Substitutions in a minibinder against a Prevent-host-death family protein

The starting design is a 64-residue minibinder that lays two helices against its target, a Prevent-host-death family protein from Micrococcales. All structures and binding effects described here come from prediction, not measurement.

Target sequence: MCAAKILPPTRTENFSTFLRHPNSVIEKLEQGEIRLVRRGAEDLVIARVSQNSESREALEHLARLIAASLDDATCDRMANSLADEYPWIEFLPVDERREFVGSYFRLLRASAKLGAFGRVTELLNSWEGTAEAYALGLEPVAIDKDFLASDKALVPAPRA

Starting design: MTEQELEERRAELPEEHAQLQARIDAMEGDEDEEVIAERLLDIQQQFAAGAEYREVMKQLEAMA

Folding the sequences together gives this model.
């Protein structure tokens, strides 16, 4: 069914090999990015700027086309498909699923232009926390500076 | 809010959200009634932080 699901192993080199023989590792970049494995530290990725730019441009273009094509029915289909990756979507009300889908692709486009995807992770974390609260039967507390001192309002379980 | 105030809030909220997540995770599975209540309060606060983050992002997009 998912013919593209299994990818070949990431090409790897030891970071020490790169430090000792940088040109041999750099030549291998012609075939794609390389993971540099480090002892006791987070792995790094090295790639040619042109390869990275082409991937980001393709992603930006695709995300733009998807975002421009979204209407309510398309958002609903996209949310159902994204739920395979992010099952917590199922706990969101329909209007919030649509808001999530729109925000996700707009931010993905902007992130591809910038070359930094941390904000996409922050958006996903923000929605997952909200979905968890819904799954526990909690109701959202309105954003309201007038209401909150040091204490949070306790909200009864949603009437669903 | 000004654009500067919105950018400051945008940068703060993921940290607040993550700190709440760590507390929520540390309290998971505890059967003590007081711990359960505290965990639910933190989840509610995290809910509000997530909603605020999304609203801040929306306002920043409108200014772009």
């Amino acid at each position: 069914m998912c013919a593209a699901k299994i990818l070949p192993p990431t090409r790897t080199e030891n970071f020490s090999t790169f430090l000792r023989h940088p040109n041999s590792v750099i030549e291998k970049l012609e075939q794609g990015e390389i993971r540099l494995v480090r002892r006791g530290a987070e792995d790094l990725v090295i790639a040619r700027v042109s390869q990275n730019s082409e991937s980001r441009e393709a992603l930006e273009h695709l995300a733009r086309l998807i975002a421009a094509s979204l209407d309510d029915a398309t958002c609903d289909r996209m949310a159902n498909s994204l739920a395979d990756e992010y099952p917590w979507i199922e706990f969101l009300p329909v209007d919030e699923r649509r808001e999530f889908v729109g925000s996700y692709f707009r931010l993905l486009r902007a992130s591809a232009k910038l070359g930094a995807f941390g904000r996409v992770t922050e958006l996903l974390n923000s929605w997952e926390g909200t979905a968890e609260a819904y799954a526990l039967g909690l109701e959202p507390v309105a954003i309201d500076k007038d209401f909150l001192a040091s204490d949070k309002a306790l909200v009864p379980a949603p009437r669903a | 809010m000004t654009e500067q105030e919105l950018e400051e809030r945008r940068a703060e909220l993921p940290e607040e959200h993550a700190q709440l997540q760590a507390r929520i995770d540390a309290m998971e599975g505890d059967e003590d009634e007081e711990v359960i209540a505290e965990r639910l309060l933190d989840i509610q606060q995290q809910f509000a932080a997530g909603a605020e983050y999304r609203e801040v992002m929306k306002q920043l997009e409108a200014m772009a």

On binder helix 1, Arg10 rests against the like-charged target Arg119, Pro14 against target Glu122, and His17 against target Asn125 and Ser126. On helix 2, Ile43, Gln44, Phe47 and Ala51 cover the region where a target helix runs into a loop, from Thr130 to Ile143. Further along, binder Tyr53 and Arg54 form hydrogen bonds to that helix, while Lys58 and Glu61 form salt bridges with target Glu99 and Arg106. Each mutant is compared with the baseline, meaning the best design so far.

Mutant 1. Y53W replaces the helix 2 tyrosine that lies against target Glu122 and hydrogen-bonds to it. On a quick pass, the prediction is that Y53W hurts binding badly. No reliable pose emerges. The larger indole probably cannot reproduce the hydroxyl's bond in the same space, and Tyr53 stays.

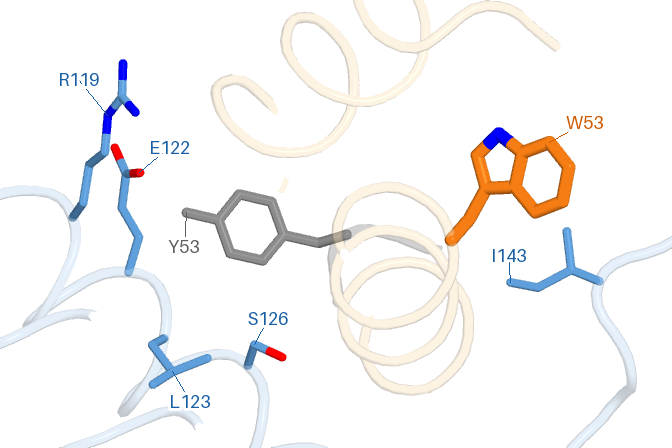
Y53W overlaid on the earlier pose near target Glu122, Leu123 and Ser126, with the old side chain gray, the new one orange and target residues blue. These views use one predicted model apiece and draw its polar contacts as dashes; the text follows the consensus of the predictions, so the two can differ.

Mutant 2. R54D changes the helix 2 arginine that hydrogen-bonds to target Ser126 (side chain and backbone) and Thr130 while leaning on Trp127. With this substitution, the binder is predicted to bind far less strongly. It has no convincing placement, likely because aspartate is too short and cannot donate those bonds.

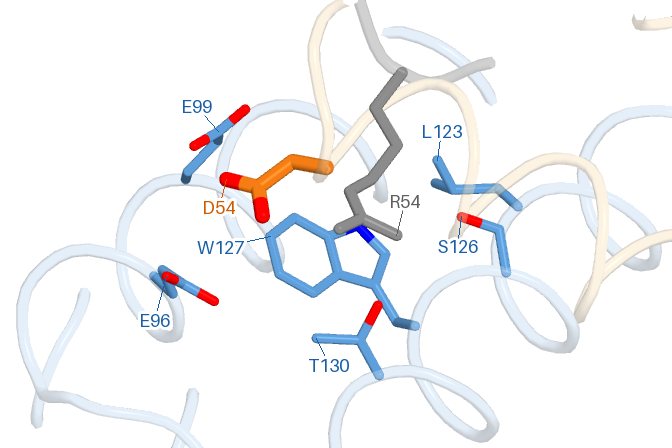
R54D overlaid on the earlier pose, with target Glu99, Ser126, Trp127 and Thr130.

Mutant 3. L41V shortens a helix 2 leucine that has no lasting contact with the target. Think of L41V as roughly neutral for predicted binding. The pose shifts, but valine also stays clear of the target, which may be why little changes. The baseline keeps Leu41.

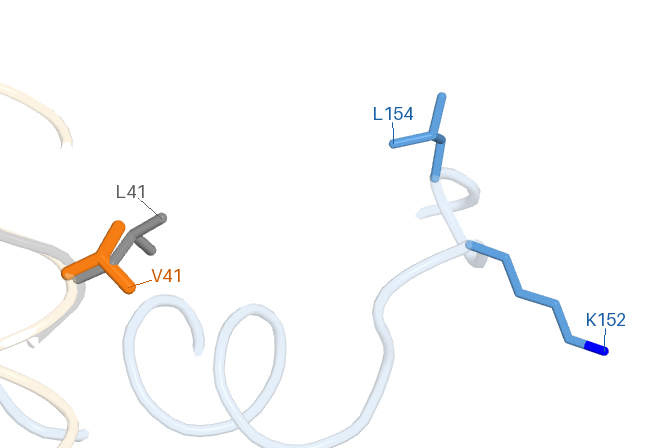
L41V with target Lys152 and Leu154.

Mutant 4. A18D puts a charge on helix 1, where alanine makes no consistent target contact. The predicted consequence is weakened binding. Asp18 only grazes target Asn125, so the contacts explain little; aspartate's lower helix propensity may contribute. Ala18 stays.

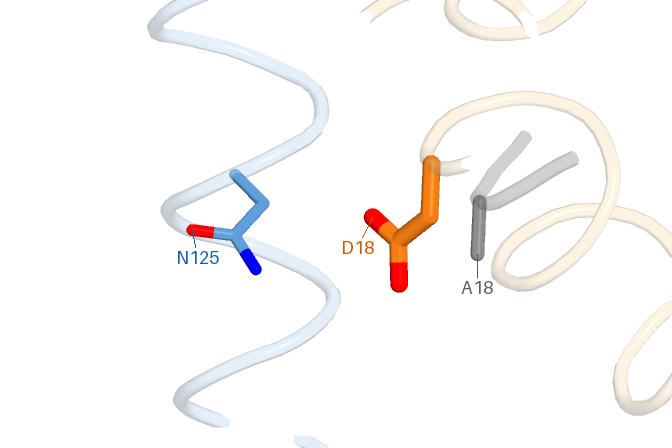
A18D with target Asn125.

Mutant 5. R54M puts a flexible, uncharged chain in place of the arginine that meets target Ser126, Trp127 and Thr130. For the modelled complex, this is a strongly affinity-reducing change. No dependable pose results, which suggests that length without hydrogen-bond donors is not enough.

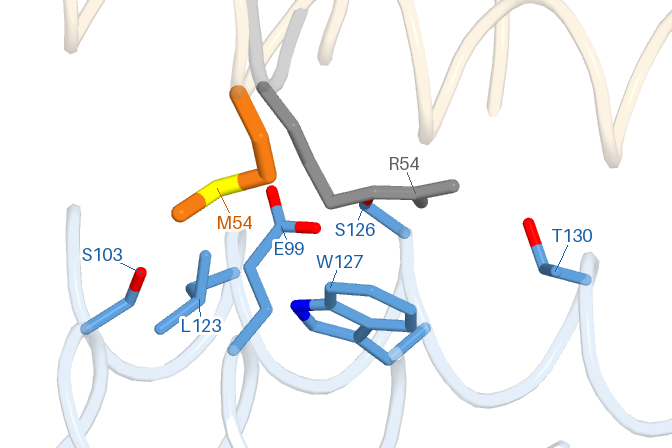
R54M overlaid on the earlier pose, with target Ser126, Trp127 and Thr130.

Mutant 6. R54Y brings an aromatic ring to the same site, where arginine lies on target Trp127 and bonds to Ser126 and Thr130. Adding R54Y is expected to make binding much weaker. The binder's placement becomes uncertain. A lone hydroxyl on a rigid ring is probably a poor stand-in for the branched guanidinium group.

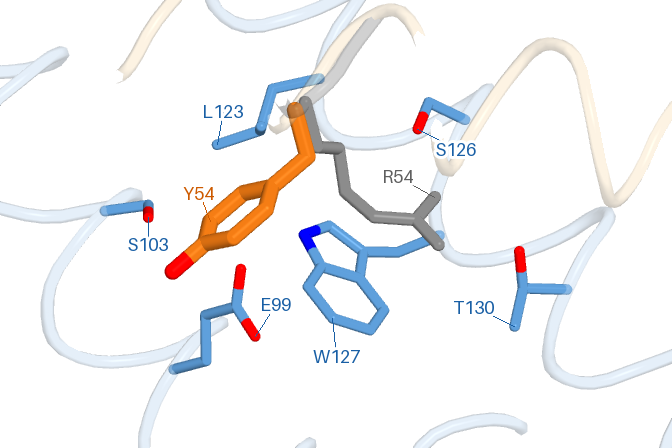
R54Y overlaid on the earlier pose, with target Ser126, Trp127 and Thr130.

Mutant 7. R54L offers target Ser126, Trp127 and Thr130 a compact hydrophobic side chain in place of their arginine partner. At a glance, R54L seems to hurt predicted binding severely. No clear pose is found; leucine presumably lacks both the reach and the polarity for this site. Arg54 stays.

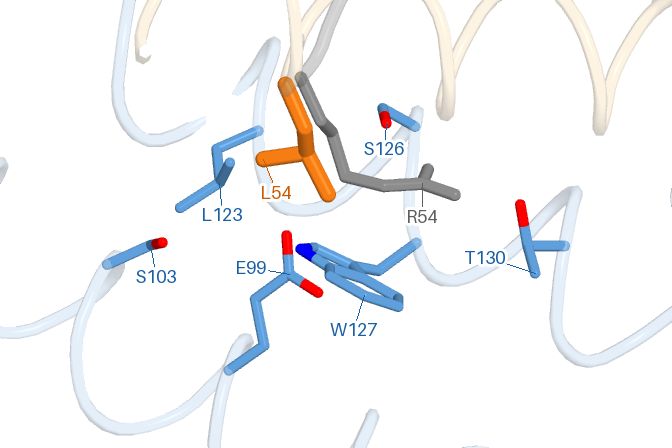
R54L overlaid on the earlier pose, with target Leu123, Ser126, Trp127 and Thr130.

Mutant 8. I43N puts an amide on helix 2, where isoleucine sits against target Ala133 and Leu138. Edited this way, the binder is predicted to bind more strongly. The pose shifts, and Asn43 rests against target Leu136. A smaller, polar residue may let the binder settle better at the end of the target helix, though the contacts alone do not establish this. I43N joins the baseline.

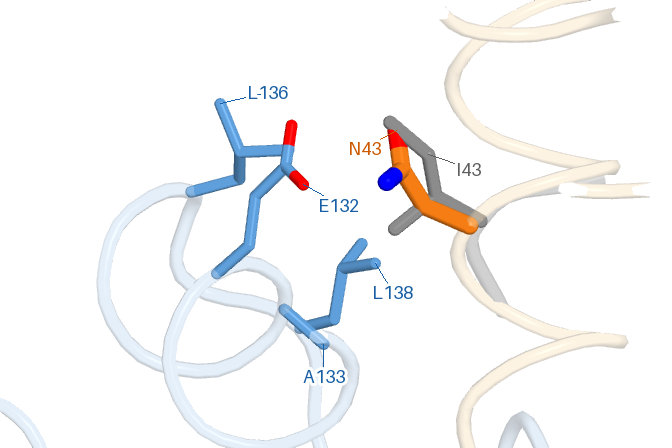
I43N with target Glu132, Ala133, Leu136 and Leu138.

Mutant 9. R54K keeps the positive charge of the arginine that engages target Ser126, Trp127 and Thr130. Think of R54K as a large downgrade to predicted binding. It yields no trustworthy pose and is dropped. Charge alone appears insufficient; with the other replacements here, this points to arginine's flat array of hydrogen-bond donors as the feature that matters.

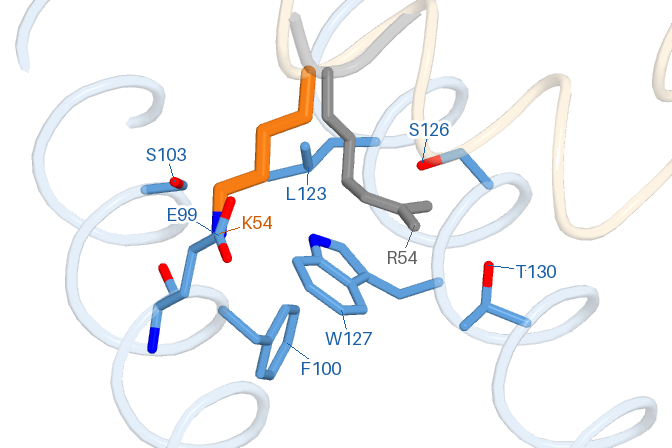
R54K overlaid on the earlier pose, with target Glu99, Ser126, Trp127 and Thr130.

Mutant 10. G50H adds a side chain on helix 2, where glycine just brushes target Ser126. The computed consequence is greatly weakened binding. The binder adopts a different pose, with His50 against target Ile143 and Phe147 and hydrogen-bonded to the Asp144 backbone. The ring probably has no room in the baseline arrangement, so these contacts may simply reflect displacement. Gly50 stays.

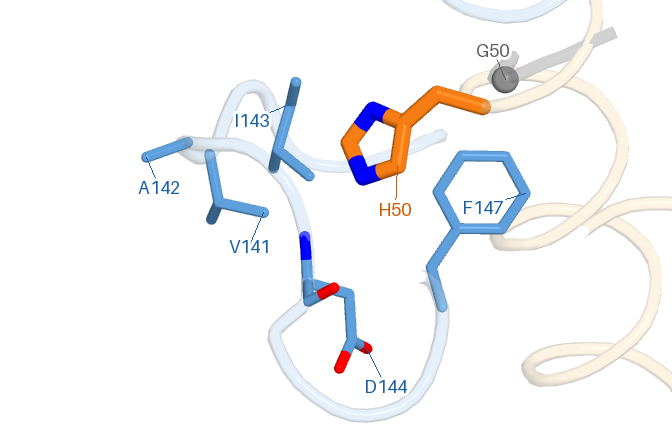
G50H with target Ile143, Asp144 and Phe147, the old binder overlaid on the new pose.

Mutant 11. E7R reverses the charge of a helix 1 glutamate that, in the current baseline, forms a salt bridge with target Arg119. In the modelled complex, the substitution sharply reduces affinity. No credible pose remains, plausibly because attraction turns to repulsion where binder Arg10 already adds positive charge. Glu7 stays.

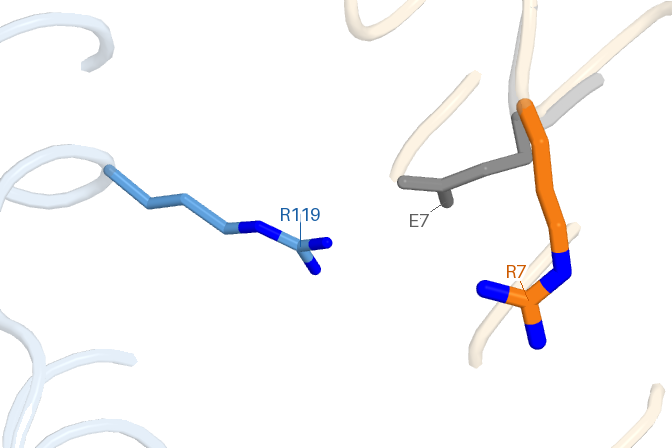
E7R overlaid on the earlier pose, with target Arg119.

Mutant 12. R10F replaces the helix 1 arginine that lies against target Arg119 and now forms a salt bridge with Glu122. Adding R10F should, by prediction, leave binding about the same. Phe10 still touches target Arg119; as the pose shifts, binder Met57 reaches target Leu123 and binder Glu7 loses its salt bridge. Reduced repulsion and new packing may offset the lost charge pairs. The baseline keeps Arg10.

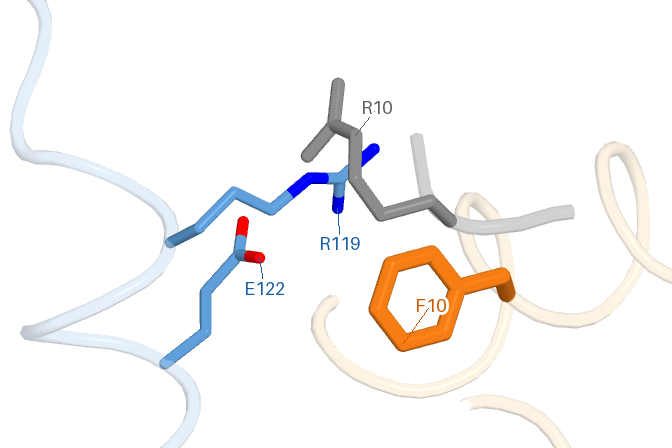
R10F with target Arg119 and Glu122.

Mutant 13. E38Q neutralizes a helix 2 glutamate with no persistent target contact. On a quick pass, E38Q seems to help predicted binding. Gln38 also stays off the target, but the pose shifts: binder Glu16 and Leu20 meet target Leu148, binder Arg23 meets target Phe147, and binder Asn43 leaves target Leu136. The benefit looks indirect, perhaps arising from this added helix 1 packing. E38Q joins I43N in the baseline.

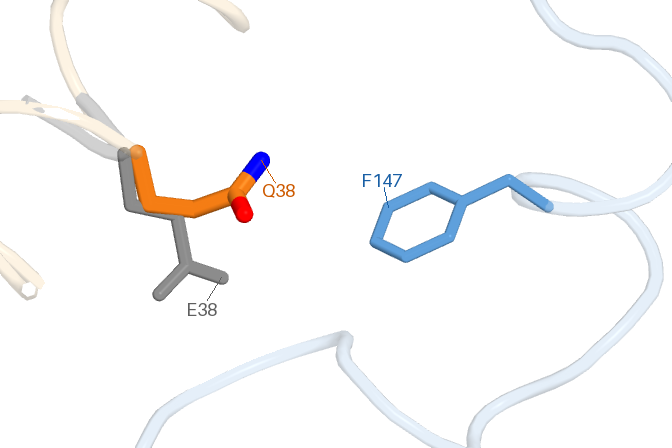
E38Q with target Phe147, the old binder overlaid on the new pose.

Mutant 14. Q44H alters the helix 2 glutamine nestled against target Leu138, Glu139 and Val141. Its side chain hydrogen-bonds to the Glu139 backbone, and its own backbone bonds to that of Val141. With this substitution, the binder is expected to bind far less strongly. The pose is no longer well defined, probably because the shorter, stiffer histidine cannot put a donor where the amide does. Gln44 stays.

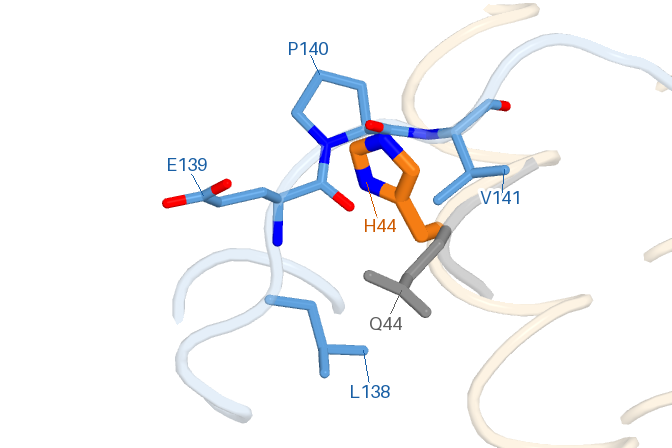
Q44H overlaid on the earlier pose, with target Leu138, Glu139, Pro140 and Val141.

Mutant 15. A51L enlarges a helix 2 alanine that no longer touches the target consistently in this baseline. Think of A51L as a major downgrade to computed binding. Leu51 reaches target Leu138, but the pose shifts, parting binder Glu16 from target Leu148 and binder Arg23 from target Phe147. Binder Arg9 also moves away from the like-charged target Lys145, evidently too little to compensate. The extra bulk may lever helix 1 out of position, and Ala51 stays.

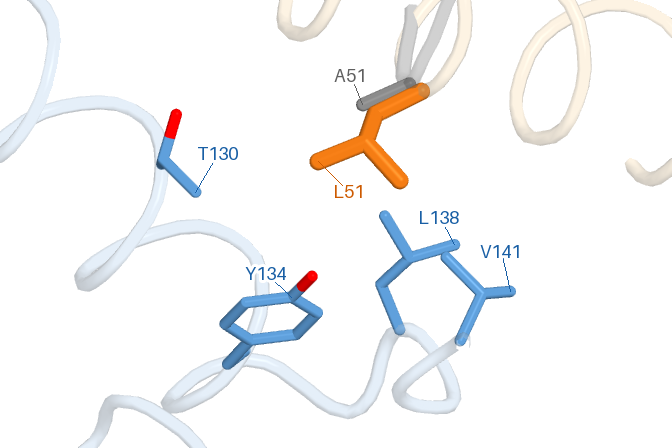
A51L with target Thr130, Tyr134, Leu138 and Val141, the old binder overlaid on the new pose.

Mutant 16. Q44R puts a long, charged side chain where glutamine holds the target loop at Leu138, Glu139 and Val141. The predicted consequence is severely weakened binding. The mutant cannot be placed with confidence and is dropped. Arginine and histidine can both donate hydrogen bonds, so glutamine's particular length and shape are probably what suit this loop.

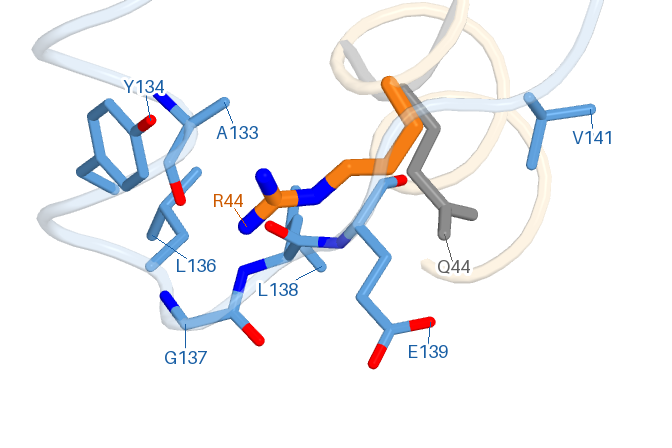
Q44R overlaid on the earlier pose, with target Leu138, Glu139 and Val141.

Mutant 17. K58P replaces the helix 2 lysine that lies along target Glu99 and forms a salt bridge with it. For the complex, this is predicted to be a strongly affinity-reducing change. No reliable pose appears. Proline removes the charge and tends to break helices, and this mutant cannot separate the two effects. Lys58 stays.

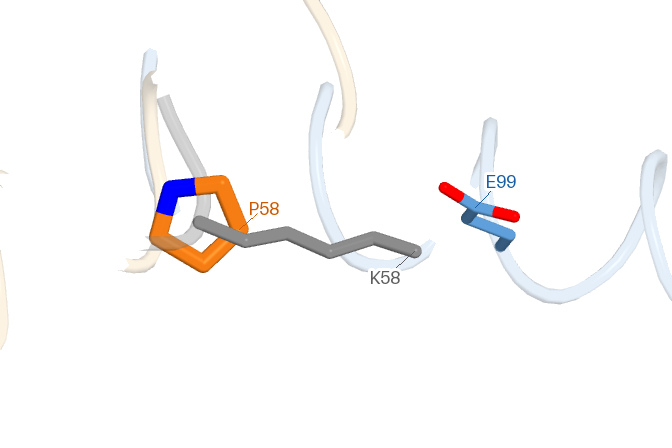
K58P overlaid on the earlier pose, with target Glu99.

Mutant 18. E12Q neutralizes a helix 1 glutamate that has no regular partner on the target. Adding E12Q is expected to make binding little different. Gln12 finds no partner either, suggesting that removing a negative charge is not helpful everywhere. The baseline keeps Glu12.

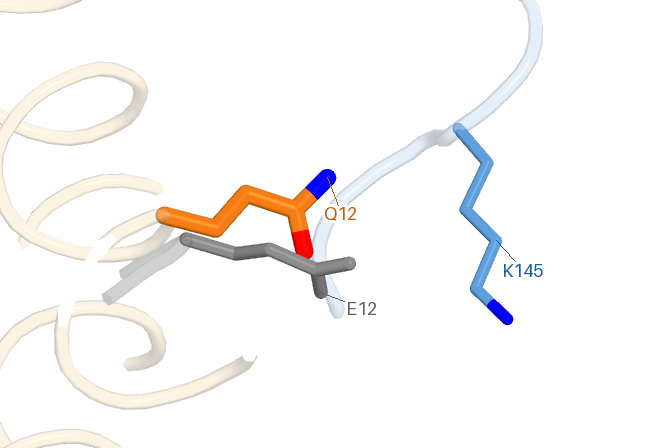
E12Q with target Lys145.

Mutant 19. E61F puts an aromatic ring on helix 2, where glutamate rests on target Arg106 and pairs with its charge. A quick look at the prediction shows E61F hurting binding badly. Phe61 touches target Arg106 and Leu107, and binder Asn43, Gly50 and Tyr53 gain contacts with target Leu136, Ser126 and Leu123, respectively. However, binder Leu41 leaves target Val141, and binder Gln44 loses its packing against target Glu139 and its backbone bond to Val141. The missing salt bridge and looser hold on the loop probably outweigh the gains. Glu61 stays.

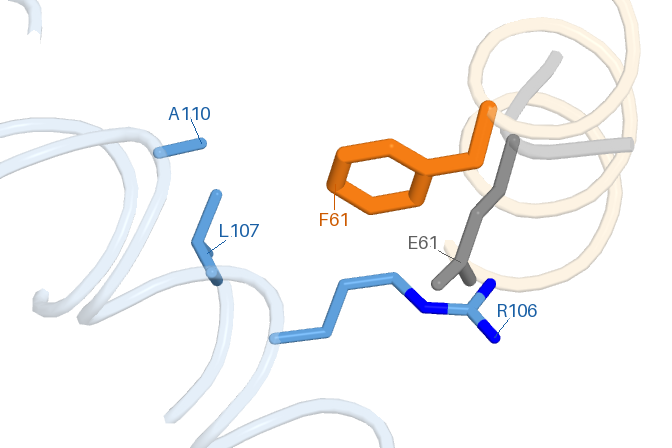
E61F with target Arg106, Leu107 and Ala110.

The best design overall carries I43N and E38Q. It is predicted to bind far better than the starting design, and its interface is modelled with confidence.

Final design: MTEQELEERRAELPEEHAQLQARIDAMEGDEDEEVIAQRLLDNQQQFAAGAEYREVMKQLEAMA

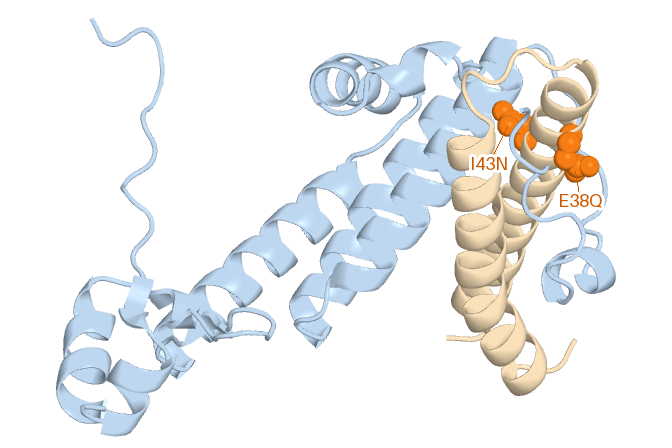
The final complex, with the target pale blue, the binder pale orange and the I43N and E38Q side chains as orange spheres.

Against this target, the predictions favor closely matched polar side chains on binder helix 2. The best-supported is Arg54, bonded to target Ser126 and Thr130, where even lysine is no substitute. They also favor Tyr53 at target Glu122, Gln44 along the target loop backbone, and complementary charges: binder Glu7, Lys58 and Glu61 opposite target Arg119, Glu99 and Arg106. Binder Phe47 supplies broad packing around target Ala133, Tyr134 and Pro140, although no mutant tests it.

Around that core, the predictions prefer neutral Gln38 and the small amide Asn43, which in the final design hydrogen-bonds to target Glu132 and touches Leu138, in a pose that brings helix 1 against target Phe147 and Leu148. Binder positions 10, 12 and 41 tolerate the substitutions tried. The predictions disfavor bulk at binder Gly50 and Ala51, aspartate at position 18, proline at position 58, and trading the Glu61 salt bridge for aromatic packing.